The target is a PAS domain-containing protein from Leptospira.

Target sequence: MARDARYIDNELEKAEERLLKRLQVNQNRKAESFEIECSLDSNGKILEMSSQSLRLLQFVSSEMIGMNLEVFISETDLTKWKKIWIQVLDGNAVIHTEFSHNLKYEGITVLRWSFFMDEDRIIHCKAKDETAFLKNILDALLLSKEINKIQNLLQRLKS

Starting binder sequence: SLLSPHEIRVFDDHMKKVRAMMKEMAINIGVDPNSPKFKKLFEDVRADLFRRFEKEVLEARAQ

Co-folded model of the target and the binder:
């Protein structure tokens, strides 16, 4: 009865947690295919840019090389960019910081960046699609167990 | 909240889909989706999902 219902709910919750952990691993594998890798000089000029720029920003990498990375950052984040840039030039690695970018054709995307400067003062950067990552988390939280729970709660609202 | 404005916007956009799904389910079983009872249930669902989303995002940041 009530104890049996609690036991069943607990077992379903455990199974959901295992599935979410597996989905997180799969999300990480897919996120690697959507990761920009690039390098900058000490002035912020793009020296190398991976082909993932086309998928994530709608710019072919050759269009970006030679330009300052700042050009691609949305105006609302430029003050944040300048503060982060000072940290990177001081030799501090910056991990997992968000910047908004204007897409080439229309729209805005948010990427999660990491930066560090090497011994030759080359700044190495990685970026991934933050929105896609967040959406995958949300999809994993709304699995069949959660949908069934909501359906049962809605049934209880029938007068 | 410890989440960025972007993370909150993505959550809120997702909750629009959840609300639409719950409205459709309610209609299919004869529950009024404009009733206070439905609105309360949605807010409870939203609060639970937000707490779990925040936990997962913060855990991902720690990696």
């Amino acid at each position: 009865m009530a104890r049996d219902a609690r036991y069943i709910d607990n077992e379903l919750e455990k199974a959901e947690e295992r599935l979410l952990k597996r989905l997180q691993v799969n999300q990480n594998r897919k996120a690697e295919s959507f990761e920009i890798e690039c390098s900058l000089d000490s002035n912020g000029k793009i020296l190398e840019m991976s082909s993932q720029s086309l998928r994530l920003l709608q710019f072919v990498s050759s269009e970006m090389i030679g330009m300052n990375l700042e050009v691609f950052i949305s105006e609302t984040d430029l003050t944040k960019w300048k503060k982060i840039w000072i940290q990177v030039l001081d030799g501090n690695a910056v991990i997992h910081t968000e910047f908004s970018h204007n897409l080439k054709y229309e729209g805005i995307t948010v990427l999660r960046w990491s930066f560090f400067m090497d011994e030759d003062r080359i700044i190495h950067c990685k970026a991934k699609d933050e929105t896609a990552f967040l959406k995958n988390i949300l999809d994993a939280l709304l699995l069949s167990k959660e949908i069934n729970k909501i359906q049962n709660l809605l049934q209880r609202l029938k007068s | 909240s410890l989440l960025s404005p972007h993370e909150i916007r993505v959550f809120d956009d997702h909750m629009k889909k959840v609300r639409a799904m719950m409205k459709e389910m309610a209609i299919n079983i004869g529950v009024d989706p404009n009733s206070p009872k439905f609105k309360k249930l949605f807010e409870d669902v939203r609060a639970d999902l937000f707490r779990r989303f925040e936990k997962e995002v913060l855990e991902a940041r720690a990696q």

All structures and binding effects here come from computation, not from measurement.

## Variant 1: E7R and D48Q

In the binder's first helix, E7 forms a salt bridge with target R112 and packs against L134, but lies near the acidic E98 and E130. D48, in the second helix, lies near target E146. For binding to the target, E7R with D48Q is predicted to be neutral. R7 pairs with E98 and E130 instead of R112, and Q48 makes no lasting contact. Reversing the charge may just trade partners in this mixed patch. The starting design remains the reference, the best so far.

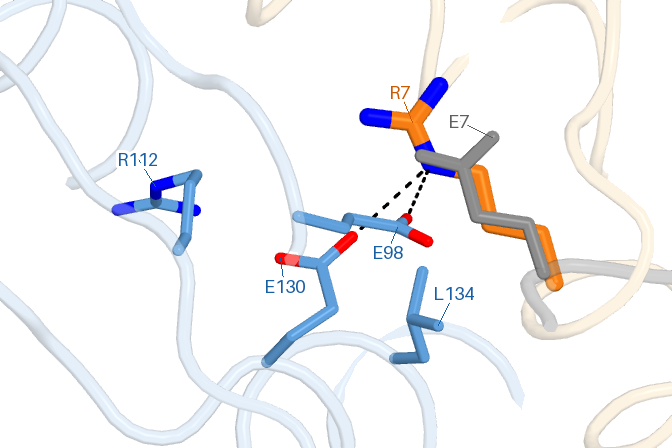
E7R near target E98, R112, E130 and L134, with the old side chain gray, the new one orange and target residues blue. Throughout, dashed lines are the polar contacts of just the one model drawn; only those that persist from model to model count as bonds in the text.

## Variant 2: E7Q

The same glutamate, between target E98, E130 and R112, becomes an amide. Carrying E7Q, the modelled complex appears more stable than the reference. Q7 hydrogen-bonds to E98 and E130 and keeps L134. Elsewhere, binder V57 gains target L134, and binder R61 bonds to the backbone of target H96. An uncharged polar group probably suits a site with both charges nearby. This variant becomes the reference.

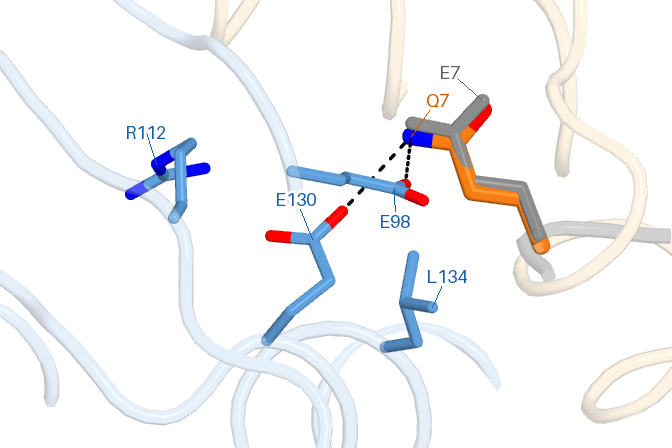
E7Q near target E98, R112, E130 and L134.

## Variant 3: I29W and L41F

I29, late in the first helix, touches target L154, Q155 and K158. L41, in the second, touches L153, L154 and L157. Together, the substitutions are expected to leave the complex's stability about unchanged. W29 keeps only Q155, while F41 adds I150, so loss and gain may cancel. Neither is kept.

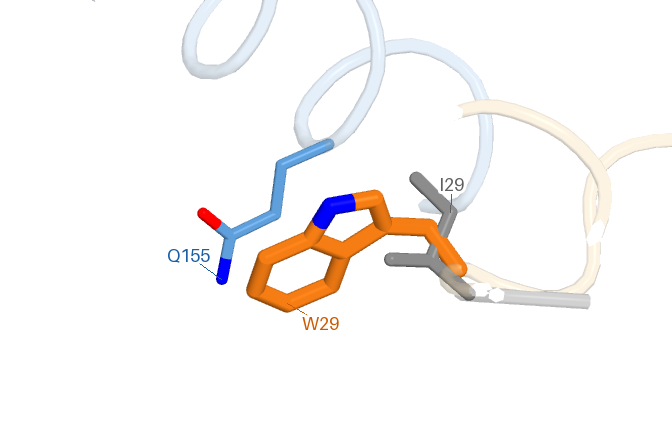
I29W beside target Q155, with the old binder overlaid on the new pose.

## Variant 4: M25T and K37Y

M25, in the first helix, lies against target I150, Q151 and L154, and K37, in the second, against L157. The pair is predicted to render the binder far less potent than the reference. Neither new residue holds a steady contact, the binder shifts, and its M22 loses target I150. Short, branched threonine may reach poorly and weaken the helix, but tyrosine could also be responsible. Both are dropped.

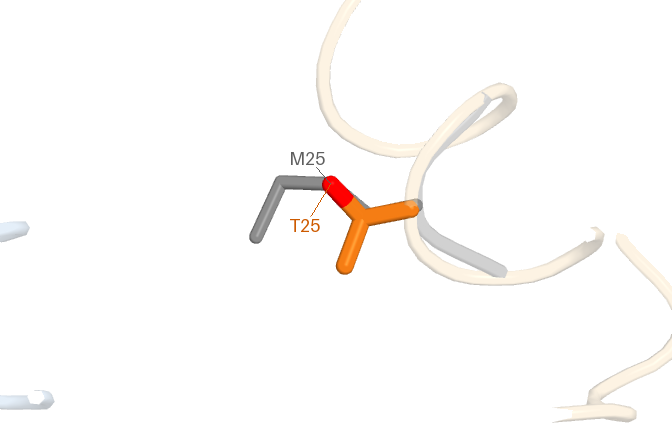
M25T, with the old binder overlaid on the new pose and no target residue close enough to draw.

## Variant 5: V45N and F53I

Both positions are in the second helix, V45 against target I150 and F53 against L134, I137 and L138. For binding, this pair is predicted to be strongly detrimental. N45 trades I150 for hydrogen bonds to E146 and K149. I53 keeps its partners, but binder S4 and H6 lose theirs. Poorer hydrophobic filling at either site is a plausible cause. The reference stands.

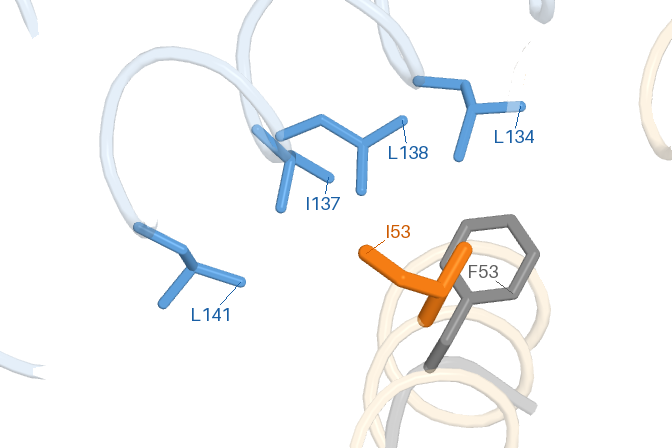
F53I among target L134, I137, L138 and L141.

## Variant 6: Q63A

The binder's C-terminal Q63 hydrogen-bonds to target Q24. With Q63A, the modelled complex appears about as stable as the reference. A63 only grazes target L12 and I95, and binder R61 loses its bond to H96. These peripheral bonds probably contribute little. Q63 stays.

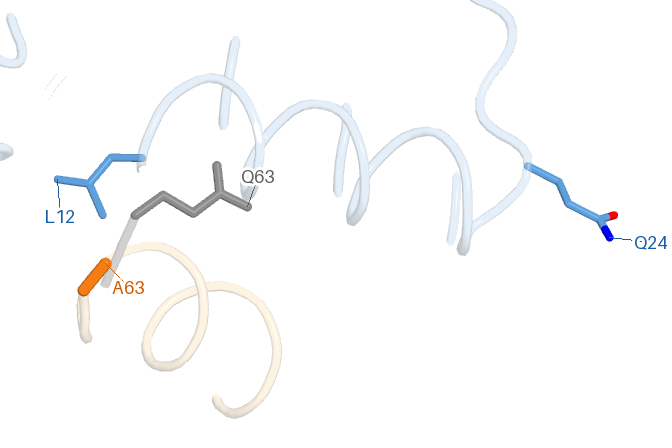
Q63A near target L12 and Q24.

## Variant 7: M25K

This substitution charges the side chain that rests on target I150, Q151 and L154. M25K is expected to leave binding strength about unchanged. K25 retains only Q151, so methionine's hydrophobic contacts seem dispensable. Lysine's length and compatibility with helices may let it serve where threonine might not. M25 stays.

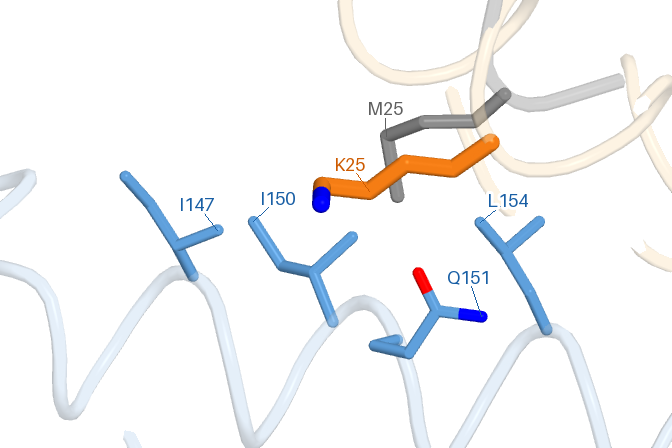
M25K near target I147, I150, Q151 and L154.

## Variant 8: V10L and K55S

V10, in the first helix, packs against target L134, while K55, in the second, has no lasting target contact. The pair is predicted to render the binder less potent than the reference. L10 adds T131, but binder F11 loses L138 and V57 loses L134. Leucine may crowd the site, or serine, still making no steady contact, may weaken its helix. Neither is kept.

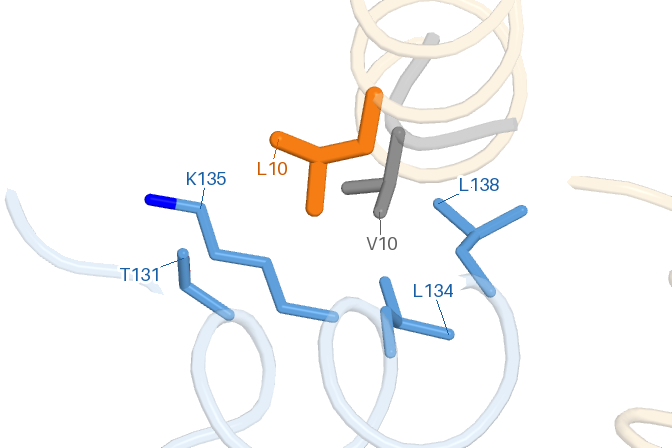
V10L near target T131, L134, K135 and L138.

## Variant 9: H6L and L41F

H6, early in the first helix, touches target V110 and hydrogen-bonds to T131. L41 sits against L153, L154 and L157. For binding, the combination is predicted to be detrimental. L6 touches V110 and E130 but gives up the hydrogen bond. F41 again adds I150, while binder M25, K37 and A60 lose packing contacts. L41F was tolerated alongside I29W, which casts some suspicion on H6L without isolating it. Both are dropped.

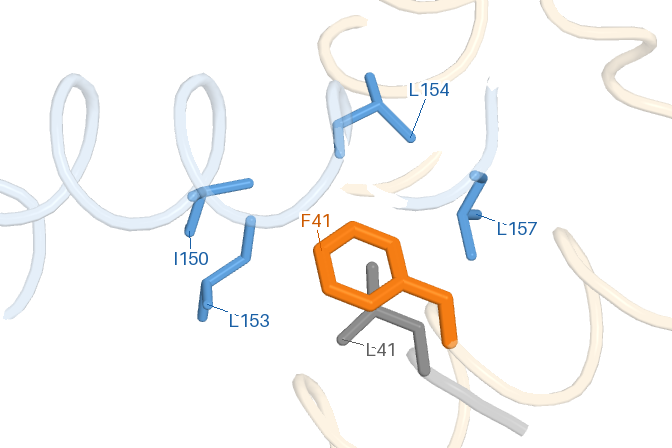
L41F among target I150, L153, L154 and L157.

## Variant 10: F11R

F11, in the first helix, packs against target L138. Carrying F11R, the modelled complex appears about as stable as the reference. R11 only brushes L138, suggesting that an aromatic ring is not essential here. F11 stays.

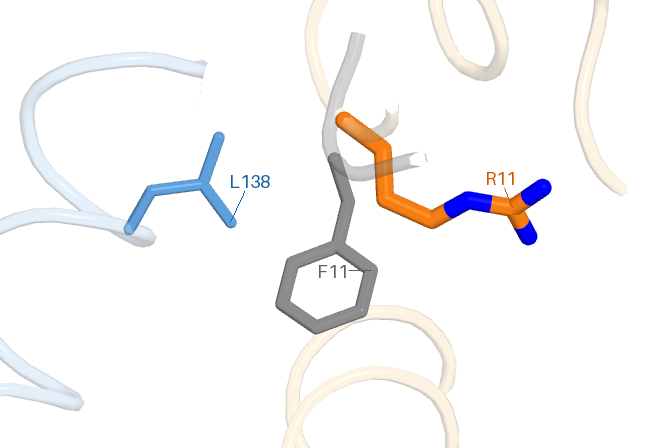
F11R beside target L138.

## Variant 11: F38Y and E56H

In the second helix, F38 touches target L154, and E56 touches L20 and I137. The pair is expected to leave the complex's stability about unchanged. Y38 keeps L154, and H56 keeps I137 but loses L20. With the main packing preserved, there is probably little to change the balance. The reference stands.

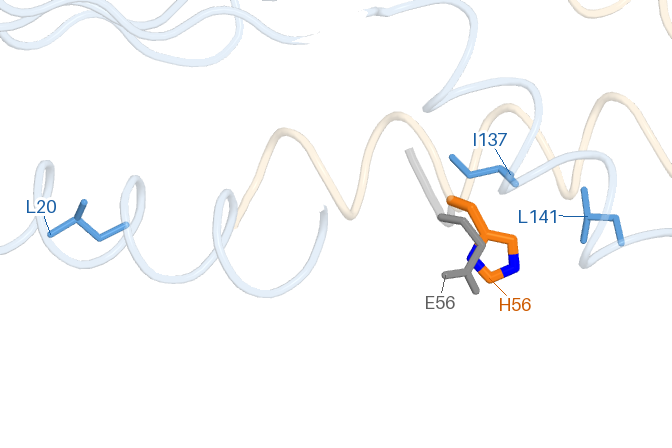
E56H near target L20, I137 and L141.

## Variant 12: F53L

F53, packed against target L134, I137 and L138, now changes alone. F53L is predicted to render the binder far less potent than the reference. L53 keeps I137 and L138 but loses L134, as does binder V57. Isoleucine here also belonged to a much poorer variant, despite touching the original partners, so the ring's bulk and shape probably matter beyond hydrophobicity alone. F53 stays.

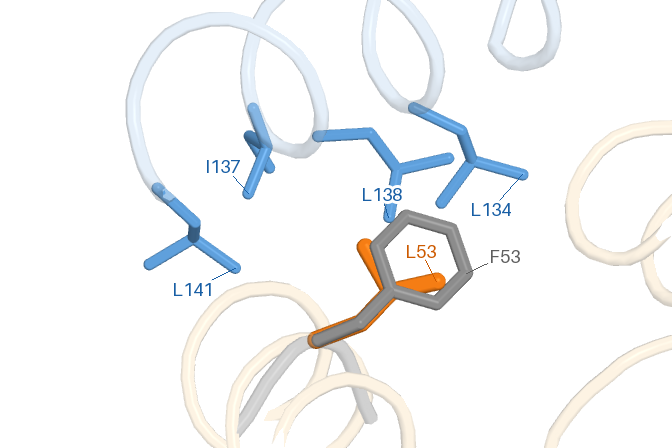
F53L among target L134, I137, L138 and L141, with the old binder overlaid on the new pose.

## Variant 13: F38Y

This substitution adds only a hydroxyl to the ring resting on target L154. For binding, F38Y is predicted to be neutral. Y38 keeps that contact, and binder M22 and A26 also reach L154, while K37 loses L157. The hydroxyl seems to fit without finding a partner on the target. F38 stays.

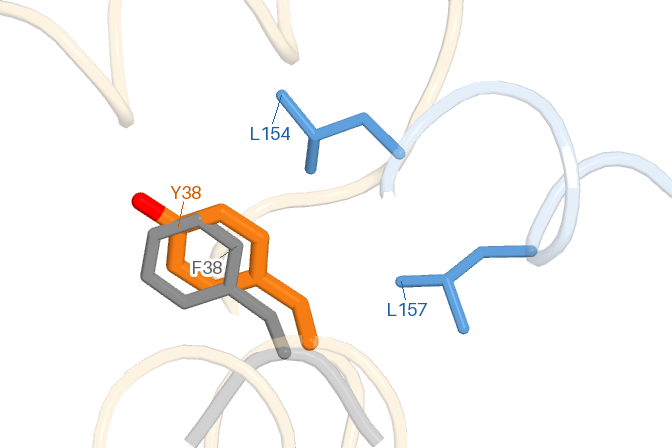
F38Y near target L154 and L157.

## Variant 14: I29V and E56R

I29 touches target L154, Q155 and K158, and E56 touches L20 and I137. Carrying both substitutions, the modelled complex appears more stable than the reference. V29 keeps L154 and Q155, and R56 keeps I137. Neither gains a partner, so the contacts do not explain the improvement or show which substitution supplies it. This variant becomes the reference.

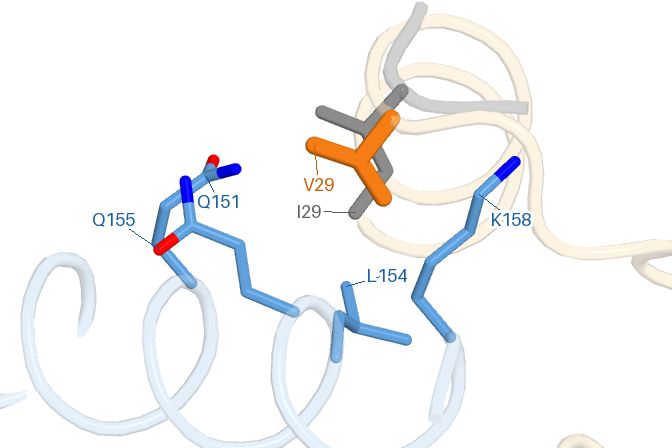
I29V near target Q151, L154, Q155 and K158.

## Variant 15: R52N and A60S

In the second helix, R52 packs against target L141 and forms a salt bridge with E146, while A60 touches F133. The pair is expected to weaken the complex. N52 keeps L141 but loses the salt bridge, and S60 keeps F133 and adds hydrogen bonding to R112. The lost charge pair may outweigh that gain, though both new residues are also poorer helix formers. Neither is kept.

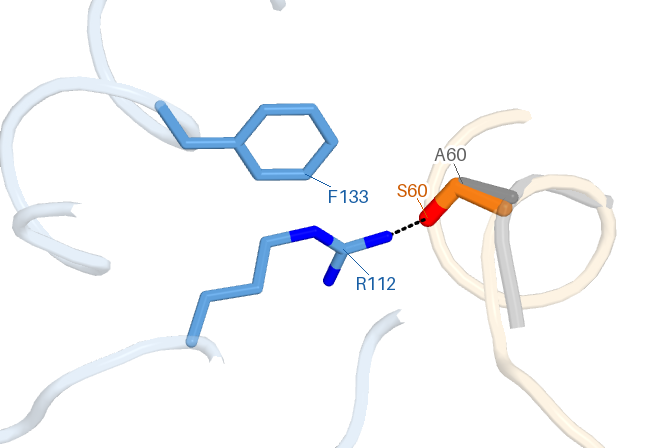
A60S near target R112 and F133, with the old binder overlaid on the new pose.

## Variant 16: S4T and F11T

S4, in the binder's N-terminal loop, hydrogen-bonds to target E98, and F11 touches L138. The pair is predicted to render the binder far less potent than the reference. T4 keeps its bond and packs on E98, but binder Q7 loses its own bond there. T11 only skims L138. Arginine did likewise without a predicted penalty, so threonine's branching may instead disturb the helix, or T4 may disturb the bonding around E98. Both are dropped.

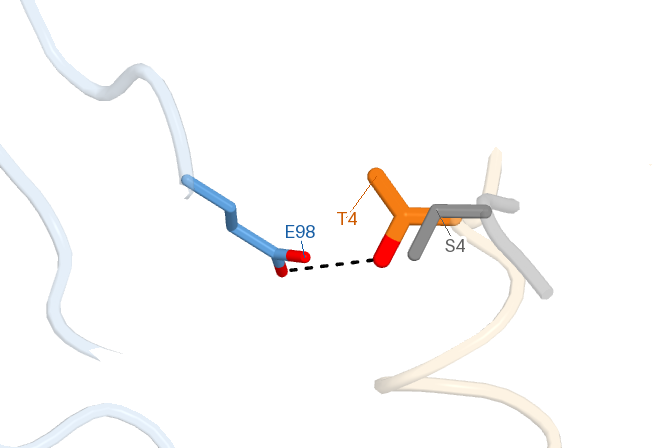
S4T beside target E98.

## Variant 17: R52H and R61Q

R52 touches target L141 and pairs with E146. R61, late in the second helix, packs against H96 and the like-charged R112 and pairs with E130. For binding, these substitutions are predicted to be detrimental. H52 touches L141 and K145, while Q61 scarcely reaches H96 and R112. Both salt bridges disappear, a likely cost that a new one between binder D48 and target K149 does not seem to repay. The reference stands.

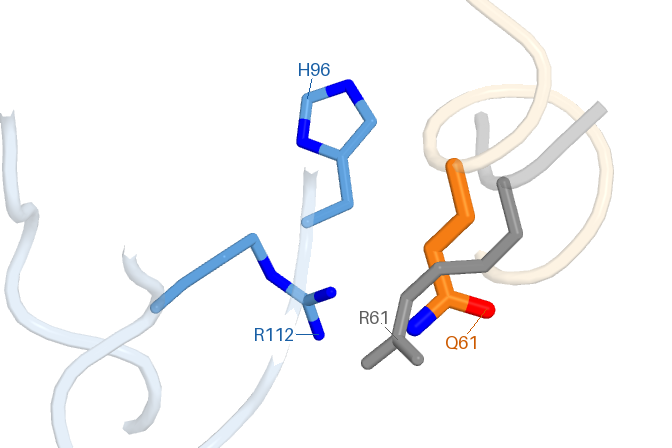
R61Q near target H96 and R112, with the old binder overlaid on the new pose.

## Variant 18: H6P and H14Y

In the first helix, H6 touches target V110 and E130 and hydrogen-bonds to T131, while H14 touches L138. Carrying both substitutions, the modelled complex appears more stable than the reference. P6 packs against E98 and V110, and Y14 keeps L138 while hydrogen-bonding to D139. Binder R9 gains a salt bridge with target D77 and a hydrogen bond to S100, and Q7 now packs on E98 instead of bonding to it. Proline often suits a helix's first turn and may settle it in a way leucine cannot, while tyrosine offers longer polar reach. Their shares cannot be separated, and both are kept.

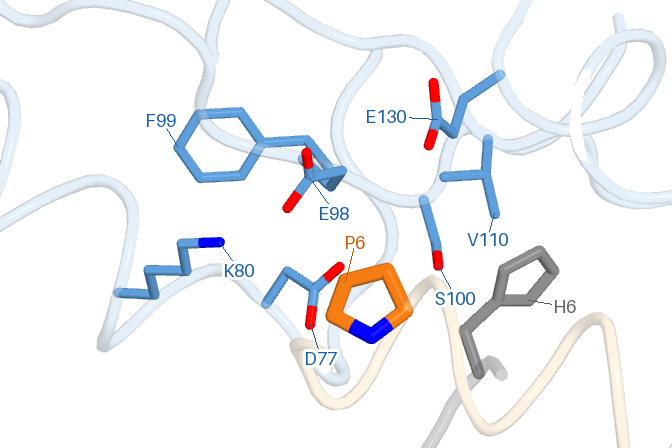
H6P near target D77, E98, S100, V110 and E130.

## What this target wants

The best design overall carries H6P, E7Q, H14Y, I29V and E56R. It is predicted to bind far better than the starting design, with a confidently modelled interface.

Final sequence: SLLSPPQIRVFDDYMKKVRAMMKEMAINVGVDPNSPKFKKLFEDVRADLFRRFEKRVLEARAQ

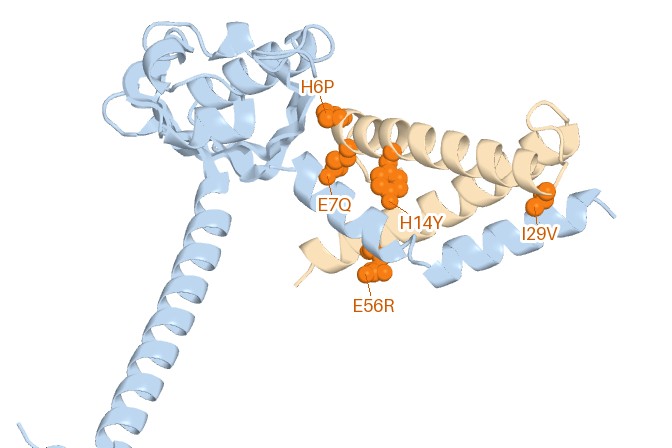
The final complex, with the target pale blue, the binder pale orange and side chains that differ from the start as orange spheres.

The predictions favor hydrophobic side chains along the target's helical surface from L134 to L157. The clearest requirement is binder F53, against L134, I137 and L138, with V10 and V57 also covering L134. Farther along, binder M22, M25 and V45 cover target I150, and F38 and L41 cover L154.

Around this packing, they favor an uncharged amide at binder position 7 and arginines at 52 and 61 that can pair with target E146 and E130. P6 with Y14, and V29 with R56, are supported only as pairs. Binder positions 11, 25, 38 and 63 tolerate arginine, lysine, tyrosine and alanine, respectively.

The predictions argue most directly against replacing F53 with a smaller aliphatic residue. With less certainty, because these substitutions came in pairs, they also disfavor enlarging V10, giving up the arginine salt bridges, and putting short polar residues at binder positions 11, 25 or 45.